# Side-chain requirements of an antibody Fv directed at cyanobacterial thioredoxin

The target was a thioredoxin from Cyanobacteriota, one of a family of small proteins that reduce disulfide bonds. The site comprised the region around its active-site motif, the start of the following helix, and nearby strand and loop residues.

Target sequence: MSTVPYIKDSEFDSILTYEGPVVVDFTAPWCGPCRKISPLMEQLAEDYKDRVQVVKIDIDADKATAKKYTIRSIPAVLIFKGGELVENIVGVAPYEKFTAALEQQLQG

Starting antibody Fv: VH: QVQLVQSGAEVKKPGASVKVSCKASGYTFLGHDLNWMRQAPGQGLEWMGWINPELGKTKYADKFQGRVTFTLDTSISTAYMELSRLRSDDTAVYYCARTDDDSESFDYWGQGTLVTVSS VL: DVVMTQSPLSLPVTLGQPASISCRSSQSLDGVYSFDSLHWYLQKPGQSPQLLIYKVSNRASGVPDRFSGSGSGTDFTLKISRVEAEDVGVYYCMQNLKGIATFGQGTKLEIK

Modelled complex:
């Protein structure tokens, strides 16, 4: 089972070129509630393998992307499609909220 | 019931190192950060940093960077704080405390470990 | 680092009377990666600190309702509506915005 990768700010624009939804988990190693999101992101990456890309950004190590999207609270999960932000889920949320958001973006 | 039990008092000479242990029980060890604080005699609390047992990552307060190291033995649910190049002003009671994963407050504290540094 | 300043540093109180402790931060604690990252601890004589109030206003388990916390931005207050003998000790505020914690200097509460 693969682990959801961390990306650097310098990789962000490249990751958004992916043909499909991109899920970005803004997190930090000191964030207690982020521990509740992390296993959901692993599950999401497995359940949507090859259709969705899931990545993490550590906001202590890589600050620019969080600043660009005005991330004021973590955990925060942003979903992109076609390079555009389409969903912003702040705080702890159930798995079904993430799958519903992704299914909306995958319907065609 | 959550419990943090620290190692016993230590007497050290200047220039030595000390390693204080903090054994956790009653909760999922990997699920909560551990913080280290100290309190010099008659003084207030001073945060030294945290360790995230799940990620193996540490943060040290700037004052202690380069002198303090946090480590773990997850097989026995134990955290360690090692402070090197001790000075007399490192005489203090040292505490470990657990971070609550919802509030991020320090909800459970160890009993404290007195470290005395004298020549 | 965020500097936390408590006042008063010494607080003699008549038993049964109210007490109030102020905590001021050098930076706003509003809306930067977490909200209400201000907590209060009580260290009774000869004991380890114990959590009293978390996230500005929430009482920890077992803490009597005579304790209350309030505030926002840079100004925070802990109130005890009626001081009891068991409330003696040193009160600390702490912020831990972005995972870096700092404590106030402490307020020593005594019965006069």
């Amino acid at each position: 089972m693969s682990t959801v990768p961390y990306i650097k700010d310098s990789e962000f624009d490249s990751i958004l070129t992916y043909e499909g939804p991109v899920v970005v988990d803004f997190t930090a190693p000191w964030c207690g509630p982020c521990r509740k999101i992390s296993p959901l992101m692993e599950q999401l990456a497995e359940d949507y393998k090859d259709r969705v890309q899931v990545v993490k950004i550590d906001i202590d190590a890589d600050k620019a992307t969080a600043k660009k999207y005005t991330i004021r609270s973590i955990p925060a999960v942003l979903i992109f499609k076609g390079g555009e932000l389409v969903e912003n889920i702040v705080g702890v949320a159930p798995y079904e909220k993430f799958t519903a958001a992704l299914e909306q973006q995958l319907q065609g | 019931q959550v419990q943090l039990v620290q190692s016993g008092a230590e007497v050290k000479k200047p220039g030595a190192s000390v390693k204080v242990s903090c054994k956790a029980s009653g909760y999922t060890f990997l699920g909560h950060d551990l913080n280290w604080m100290r309190q010099a005699p008659g003084q207030g609390l001073e945060w030294m940093g945290w360790i995230n047992p799940e990620l193996g990552k540490t943060k040290y307060a700037d004052k202690f960077q380069g002198r303090v190291t946090f480590t773990l033995d997850t097989s026995i649910s134990t955290a360690y704080m090692e402070l090197s190049r001790l000075r007399s002003d490192d005489t203090a009671v040292y505490y470990c405390a657990r971070t609550d994963d919802d509030s991020e407050s320090f909800d459970y504290w160890g009993q404290g470990t007195l470290v005395t540094v004298s020549s | 680092d965020v500097v936390m300043t408590q006042s008063p540093l010494s607080l003699p109180v008549t038993l049964g009377q109210p007490a109030s402790i102020s905590c001021r931060s050098s930076q706003s604690l509003d809306g930067v990666y977490s909200f209400d990252s201000l907590h209060w601890y009580l260290q009774k004589p000869g004991q380890s600190p114990q959590l009293l109030i978390y996230k500005v206003s929430n009482r920890a388990s077992g803490v009597p309702d005579r304790f209350s916390g309030s505030g926002s931005g840079t100004d925070f207050t802990l109130k005890i509506s009626r001081v009891e003998a068991e409330d003696v000790g040193v009160y600390y505020c702490m912020q831990n915005l972005k995972g870096i914690a700092t404590f106030g200097q402490g307020t020593k509460l005594e019965i006069k």

Each round applied one or two swaps to the parent sequence, meaning the best design up to that point. All structures and effects on binding were computed rather than measured. Residues were numbered sequentially along each chain, not by an antibody numbering scheme.

## 1. Light-chain V32D

As a result of light-chain V32D, predicted affinity increased. The valine, in CDR-L1, had only grazed target Arg72, whereas the aspartate lay against that arginine and formed a salt bridge with it. Charge pairing probably accounted for the gain, and the variant became the parent sequence.

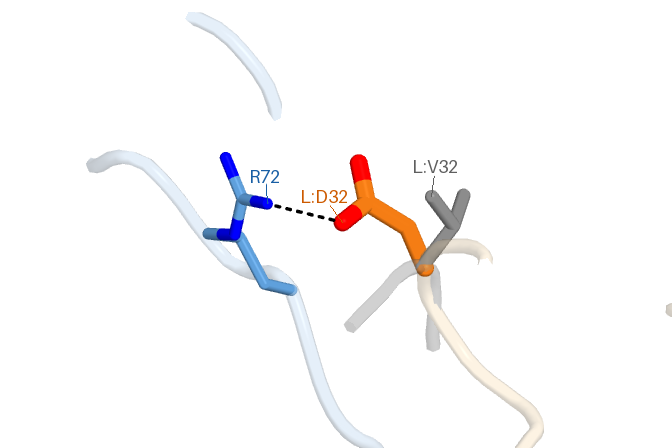
Light-chain V32D beside target Arg72, with the old side chain in gray, the new one in orange and the target residue in blue. In every panel, a dashed line is a polar contact in that particular model; the discussion ignores those that don't recur across predictions.

## 2. Light-chain Asp32 parent with heavy-chain H32D

Heavy-chain H32D was predicted to impair binding severely. The CDR-H1 histidine had made marginal contact with target Arg35, and the variant could not be placed reliably on the target. So slight a contact did not explain the loss, but an acid near an arginine was evidently no guarantee of improvement.

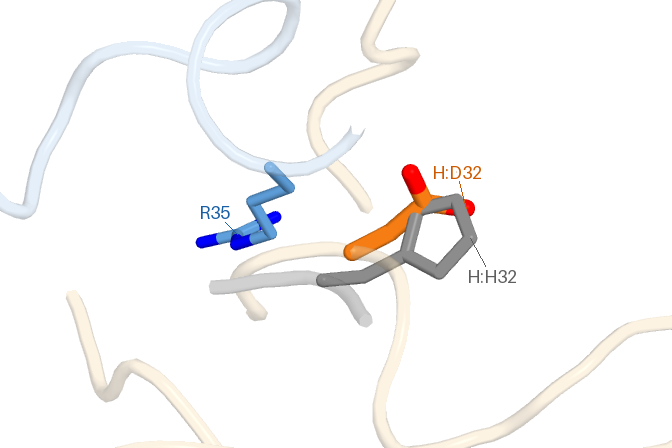
Heavy-chain H32D with target Arg35.

## 3. Light-chain D32W

Per the model, binding after light-chain D32W fell far below that of the parent sequence. The aspartate had paired with target Arg72, and no dependable binding geometry emerged with tryptophan. A bulky, neutral indole could not replace the salt bridge and may also have crowded the loop.

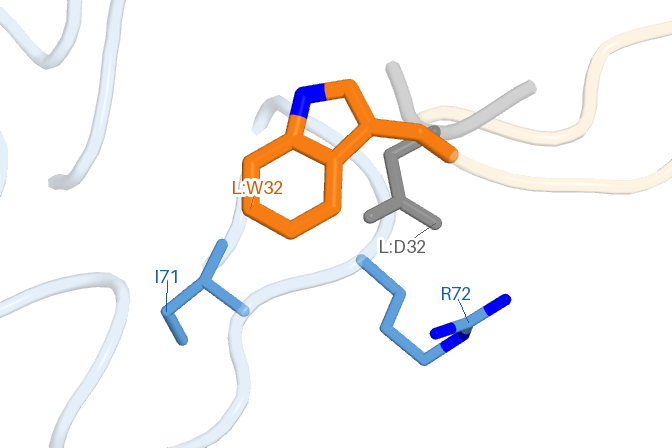
Light-chain D32W with target Ile71 and Arg72.

## 4. Heavy-chain W50P

With heavy-chain W50P, predicted affinity dropped steeply. This CDR-H2 tryptophan had rested against target Pro29 and Trp30, while the proline variant had no well-defined position on the target. Proline removed a broad nonpolar surface and restricted the backbone, and either change could have been responsible.

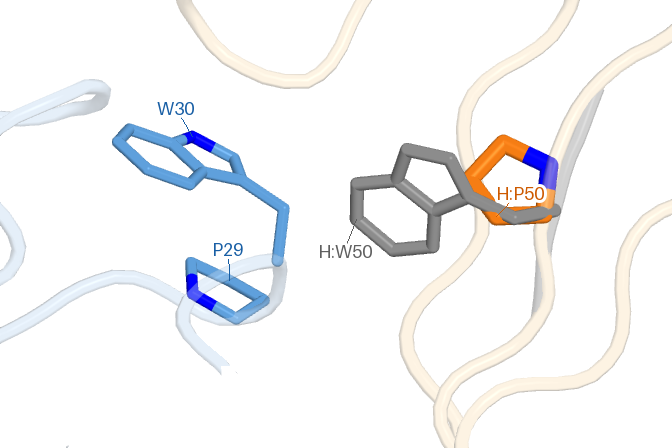
Heavy-chain W50P, laid onto the earlier design's pose, with target Pro29 and Trp30.

## 5. Heavy-chain L30I

Heavy-chain L30I probably made no difference to modelled binding. Leucine and isoleucine alike only brushed target Arg35 from CDR-H1, suggesting that the branching of this peripheral side chain mattered little. The parent sequence was retained.

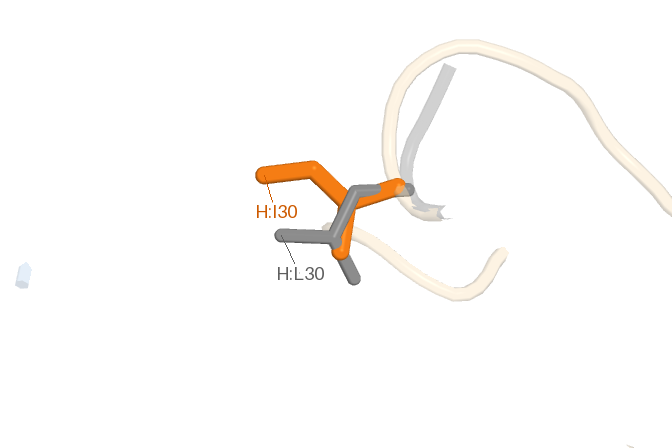
Heavy-chain L30I, with no target residue close enough to be drawn.

## 6. Light-chain Y33P

Computed binding moved sharply downward after light-chain Y33P. The CDR-L1 tyrosine had nestled among target Ile59, Ile71, Arg72, Ser73 and Ile74, with a hydrogen bond to the Ile71 backbone and a backbone-to-backbone hydrogen bond with Arg72. The variant yielded no trustworthy complex. Proline, which has neither an aromatic ring nor a backbone NH, probably suited neither the packing nor the backbone pairing.

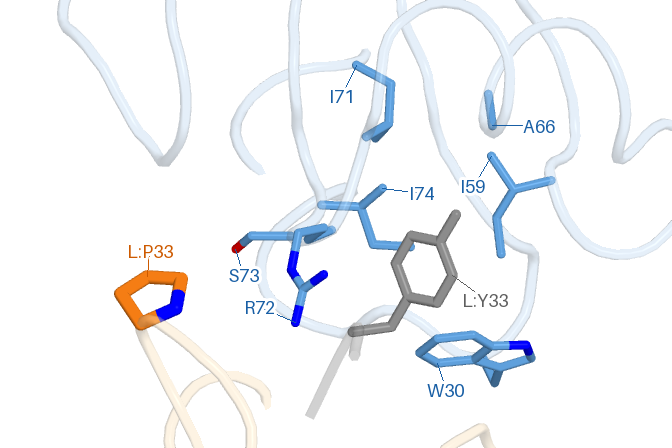
Light-chain Y33P, superimposed on the earlier design's pose, with target Ile59 and Ile71 to Ile74.

## 7. Light-chain D32G

As a result of light-chain D32G, expected affinity decreased. Glycine left no side chain to lie against target Arg72 or balance its charge, and the bound arrangement became uncertain. The penalty was smaller than with tryptophan, perhaps because glycine gave up the charge without adding bulk.

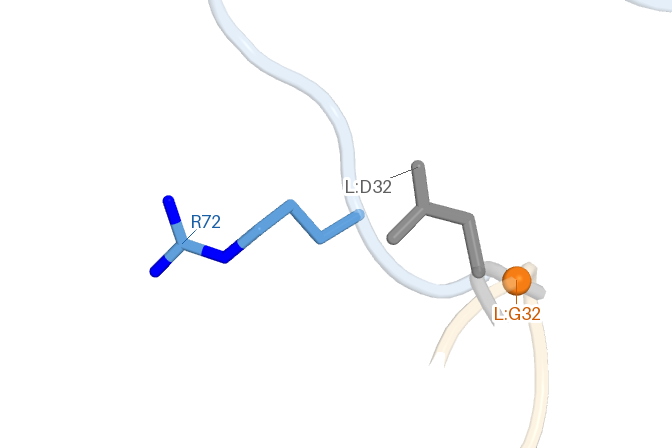
Light-chain D32G with target Arg72.

## 8. Heavy-chain D101F and light-chain Y33L

Heavy-chain D101F with light-chain Y33L gave a large predicted impairment. The CDR-H3 aspartate had contacted target Gly32, and the tyrosine had covered the isoleucine-rich patch around target Arg72. No reliable complex was obtained. Leucine may have filled that patch poorly, or phenylalanine may have been too large beside Gly32, but the effects could not be separated.

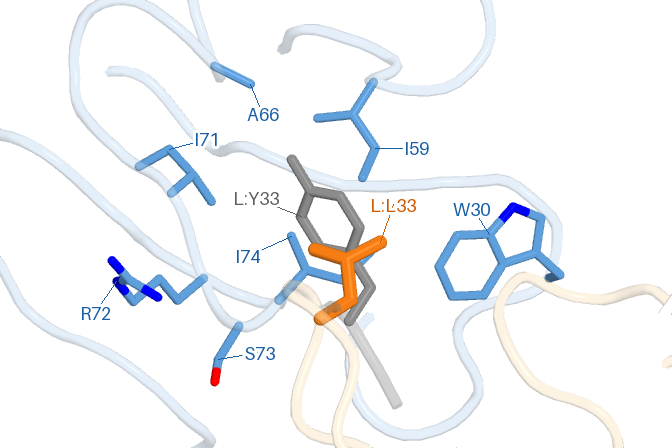
Light-chain Y33L with target Ile59 and Ile71 to Ile74.

## 9. Heavy-chain N52G

In the model, heavy-chain N52G left binding much weaker than in the parent sequence. The CDR-H2 asparagine had hydrogen-bonded to the backbone of target Pro29 and to target Arg35. The glycine variant could not be positioned with confidence, plausibly because the amide linking these parts of the site was gone.

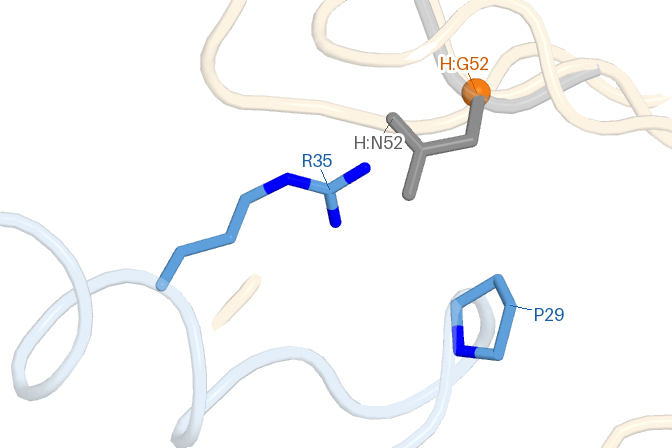
Heavy-chain N52G, laid onto the earlier design's pose, with target Pro29 and Arg35.

## 10. Heavy-chain E104D and light-chain D32L

Following heavy-chain E104D and light-chain D32L, predicted affinity decreased greatly. The CDR-H3 glutamate had hydrogen-bonded to the backbone of target Gly32 and leaned on Pro33, while the light-chain aspartate had paired with target Arg72. The variant's contacts were too uncertain to interpret. Shortening the first acid, removing the second, or both could have caused the loss.

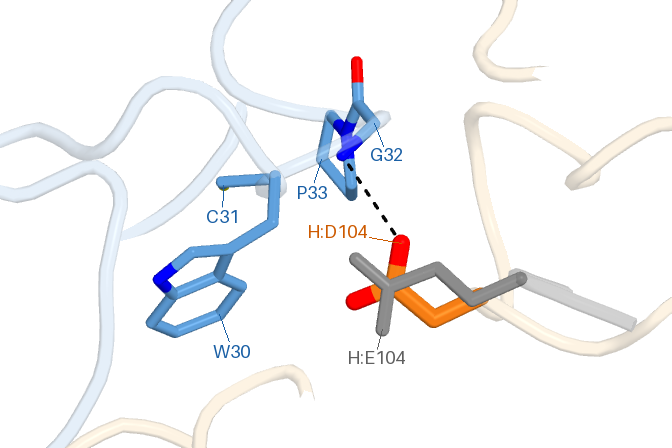
Heavy-chain E104D with target Trp30, Cys31, Gly32 and Pro33.

## 11. Heavy-chain D101N

Heavy-chain D101N brought a large predicted improvement. Asparagine kept the aspartate's contact with target Gly32 and also reached Arg35, while heavy-chain Glu104 gained packing against target Gly32. Because the swap removed a charge with little change in shape, it may have eased repulsion within the acidic CDR-H3 or lowered the cost of shedding water at the interface. It was carried forward.

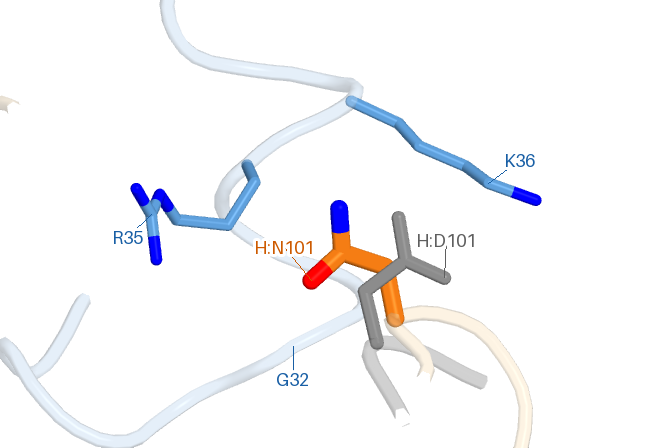
Heavy-chain D101N with target Gly32, Arg35 and Lys36.

## 12. Heavy-chain E104L

Per the model, binding moved upward after heavy-chain E104L. Leucine gave up the glutamate's hydrogen bond to the target Gly32 backbone and only skimmed Trp30, Gly32 and Pro33, while heavy-chain Asn101 lost its contact with target Arg35. However, light-chain Phe35 now packed against target Trp30, Pro33 and Ile74. The benefit therefore seemed indirect, arising from a closer nonpolar fit nearby. This variant became the parent sequence.

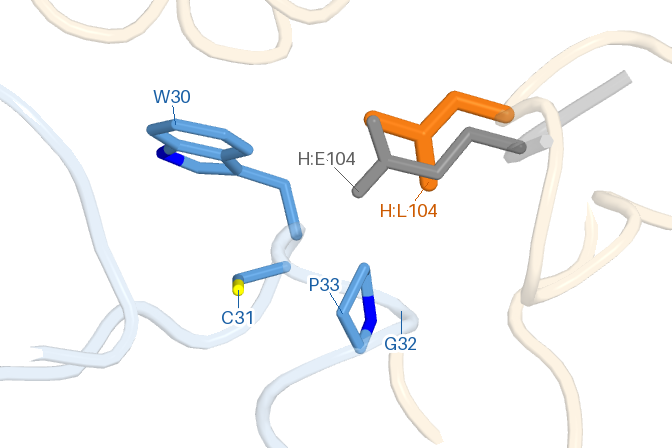
Heavy-chain E104L with target Trp30, Cys31, Gly32 and Pro33.

## 13. Light-chain Y33W

As a result of light-chain Y33W, computed affinity fell sharply. Tryptophan touched the same target residues as tyrosine and kept the backbone pairing with Arg72. The hydrogen bond to the target Ile71 backbone disappeared, as did the contact between light-chain Phe35 and target Ile74. The larger ring may have disturbed the fit of CDR-L1, although these modest changes did not fully explain the drop.

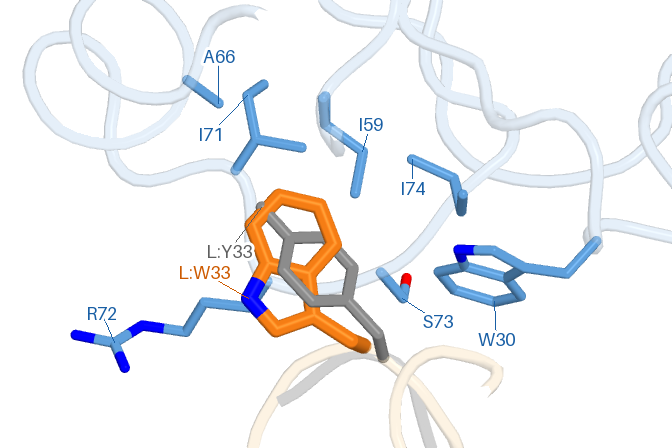
Light-chain Y33W with target Ile59 and Ile71 to Ile74.

## 14. Light-chain G99I

For light-chain G99I, the prediction was a severe impairment. The CDR-L3 glycine had lain just within reach of target Trp30, and the isoleucine variant lacked a credible binding mode. There may have been no room for a branched side chain, or the loop may have needed glycine's backbone freedom.

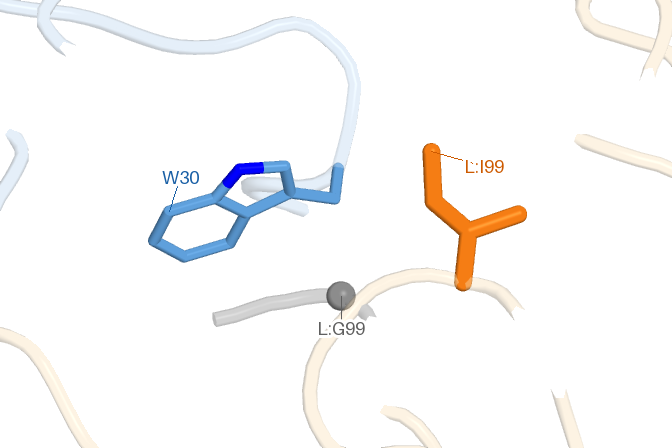
Light-chain G99I with target Trp30.

## 15. Heavy-chain D33W

Relative to the parent sequence, modelled binding declined steeply after heavy-chain D33W. In place of the CDR-H1 aspartate's salt bridge with target Arg35, tryptophan hydrogen-bonded to the Pro29 backbone and pressed against Pro29, Trp30, Cys31, Gly32 and Arg35. Light-chain Tyr33 gained contact with target Trp30, but light-chain Phe35 lost target Ile74. The wider contact may thus have reflected crowding more than a good fit.

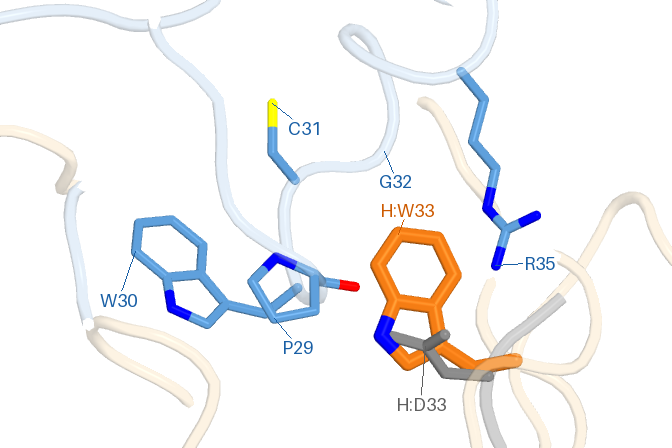
Heavy-chain D33W with target Pro29 to Gly32 and Arg35.

## 16. Heavy-chain D33N and light-chain Y33F

With heavy-chain D33N and light-chain Y33F, predicted affinity increased. Asparagine exchanged the salt bridge for hydrogen bonds to target Arg35 and the Pro29 backbone. Phenylalanine retained the tyrosine's packing and its backbone pairing with target Arg72, but not the hydrogen bond to Ile71. Both swaps were carried forward, and neither could be credited alone. The lost salt bridge and hydrogen bond were dispensable in this combination, which pointed to bulk as the likelier problem with tryptophan at either position.

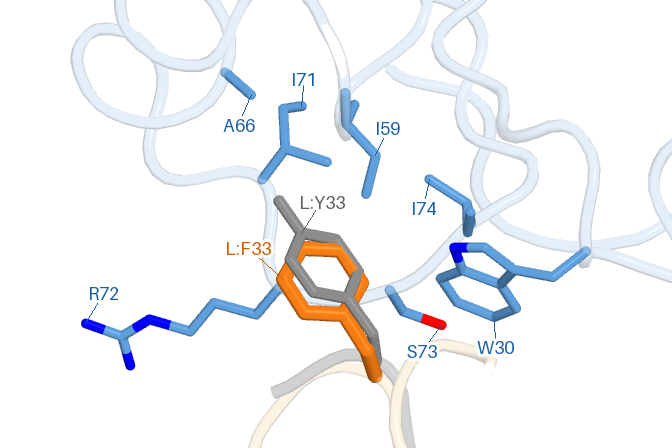
Light-chain Y33F with target Ile59 and Ile71 to Ile74.

## 17. Light-chain F35Y

Light-chain F35Y was roughly neutral for predicted binding. The CDR-L1 phenylalanine had contacted target Trp30 and Pro33. Tyrosine kept Trp30 but traded Pro33 for packing against Ile74 and a hydrogen bond to its backbone, while light-chain Phe33 gained contact with target Trp30. The changes apparently cancelled out, and the swap was not kept.

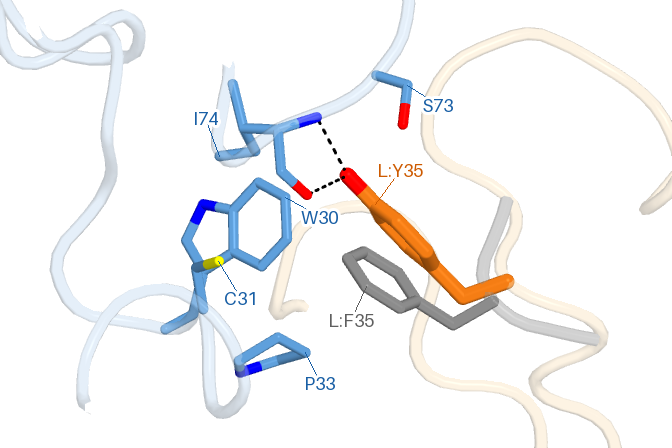
Light-chain F35Y with target Trp30, Pro33 and Ile74.

## The resulting design and its interface

The best design came from round 16 and carried heavy-chain D33N, D101N and E104L with light-chain V32D and Y33F. It was predicted to bind far better than the starting Fv, and its interface was modelled with confidence.

Final antibody Fv: VH: QVQLVQSGAEVKKPGASVKVSCKASGYTFLGHNLNWMRQAPGQGLEWMGWINPELGKTKYADKFQGRVTFTLDTSISTAYMELSRLRSDDTAVYYCARTDNDSLSFDYWGQGTLVTVSS VL: DVVMTQSPLSLPVTLGQPASISCRSSQSLDGDFSFDSLHWYLQKPGQSPQLLIYKVSNRASGVPDRFSGSGSGTDFTLKISRVEAEDVGVYYCMQNLKGIATFGQGTKLEIK

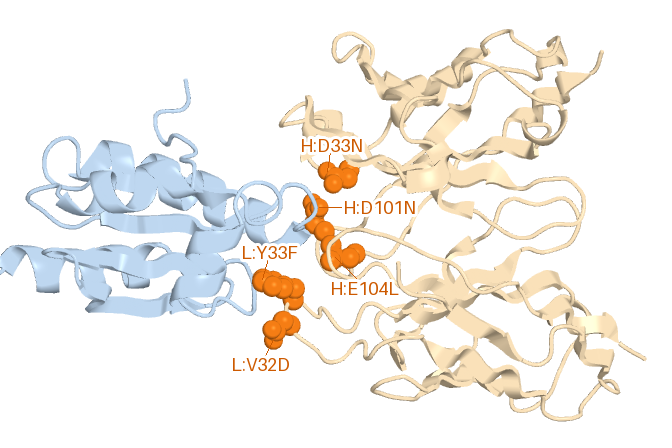
The whole final complex, with the target in pale blue, the binder in pale orange and the side chains that differ from the start as orange spheres.

Around target Pro29, Gly32 and Arg35, the predictions favored compact, neutral amides. Heavy-chain Asn33 and Asn52 each hydrogen-bonded to the Pro29 backbone and to Arg35, and heavy-chain Asn101 lay against Gly32. The backbones of heavy-chain Leu30 and Gly31 also engaged target Arg35. Heavy-chain Glu54, Lys57 and Asp102 formed salt bridges with target Arg35, Asp58 and Lys36, respectively, although these positions were never varied.

On the nonpolar surfaces, the predictions favored aromatic rings of suitable size. Heavy-chain Trp50 covered target Pro29 and Trp30, supported by heavy-chain Leu55 and light-chain Lys98. Light-chain position 33 suited phenylalanine or tyrosine against target Ile59 and Ile71 to Ile74, and light-chain position 35 accepted either ring against target Trp30. Leucine was preferred to glutamate at heavy-chain position 104. Aspartate was the best residue tried at light-chain position 32, although the final model showed it packing against target Arg72 without the earlier salt bridge.

The predictions disfavored tryptophan at heavy-chain position 33 and light-chain positions 32 and 33, proline in place of heavy-chain Trp50 or light-chain Tyr33, and glycine in place of heavy-chain Asn52 or light-chain Asp32. They also argued against aspartate at heavy-chain position 32 and isoleucine at light-chain position 99. Overall, they favored careful matching of size and charge over added bulk.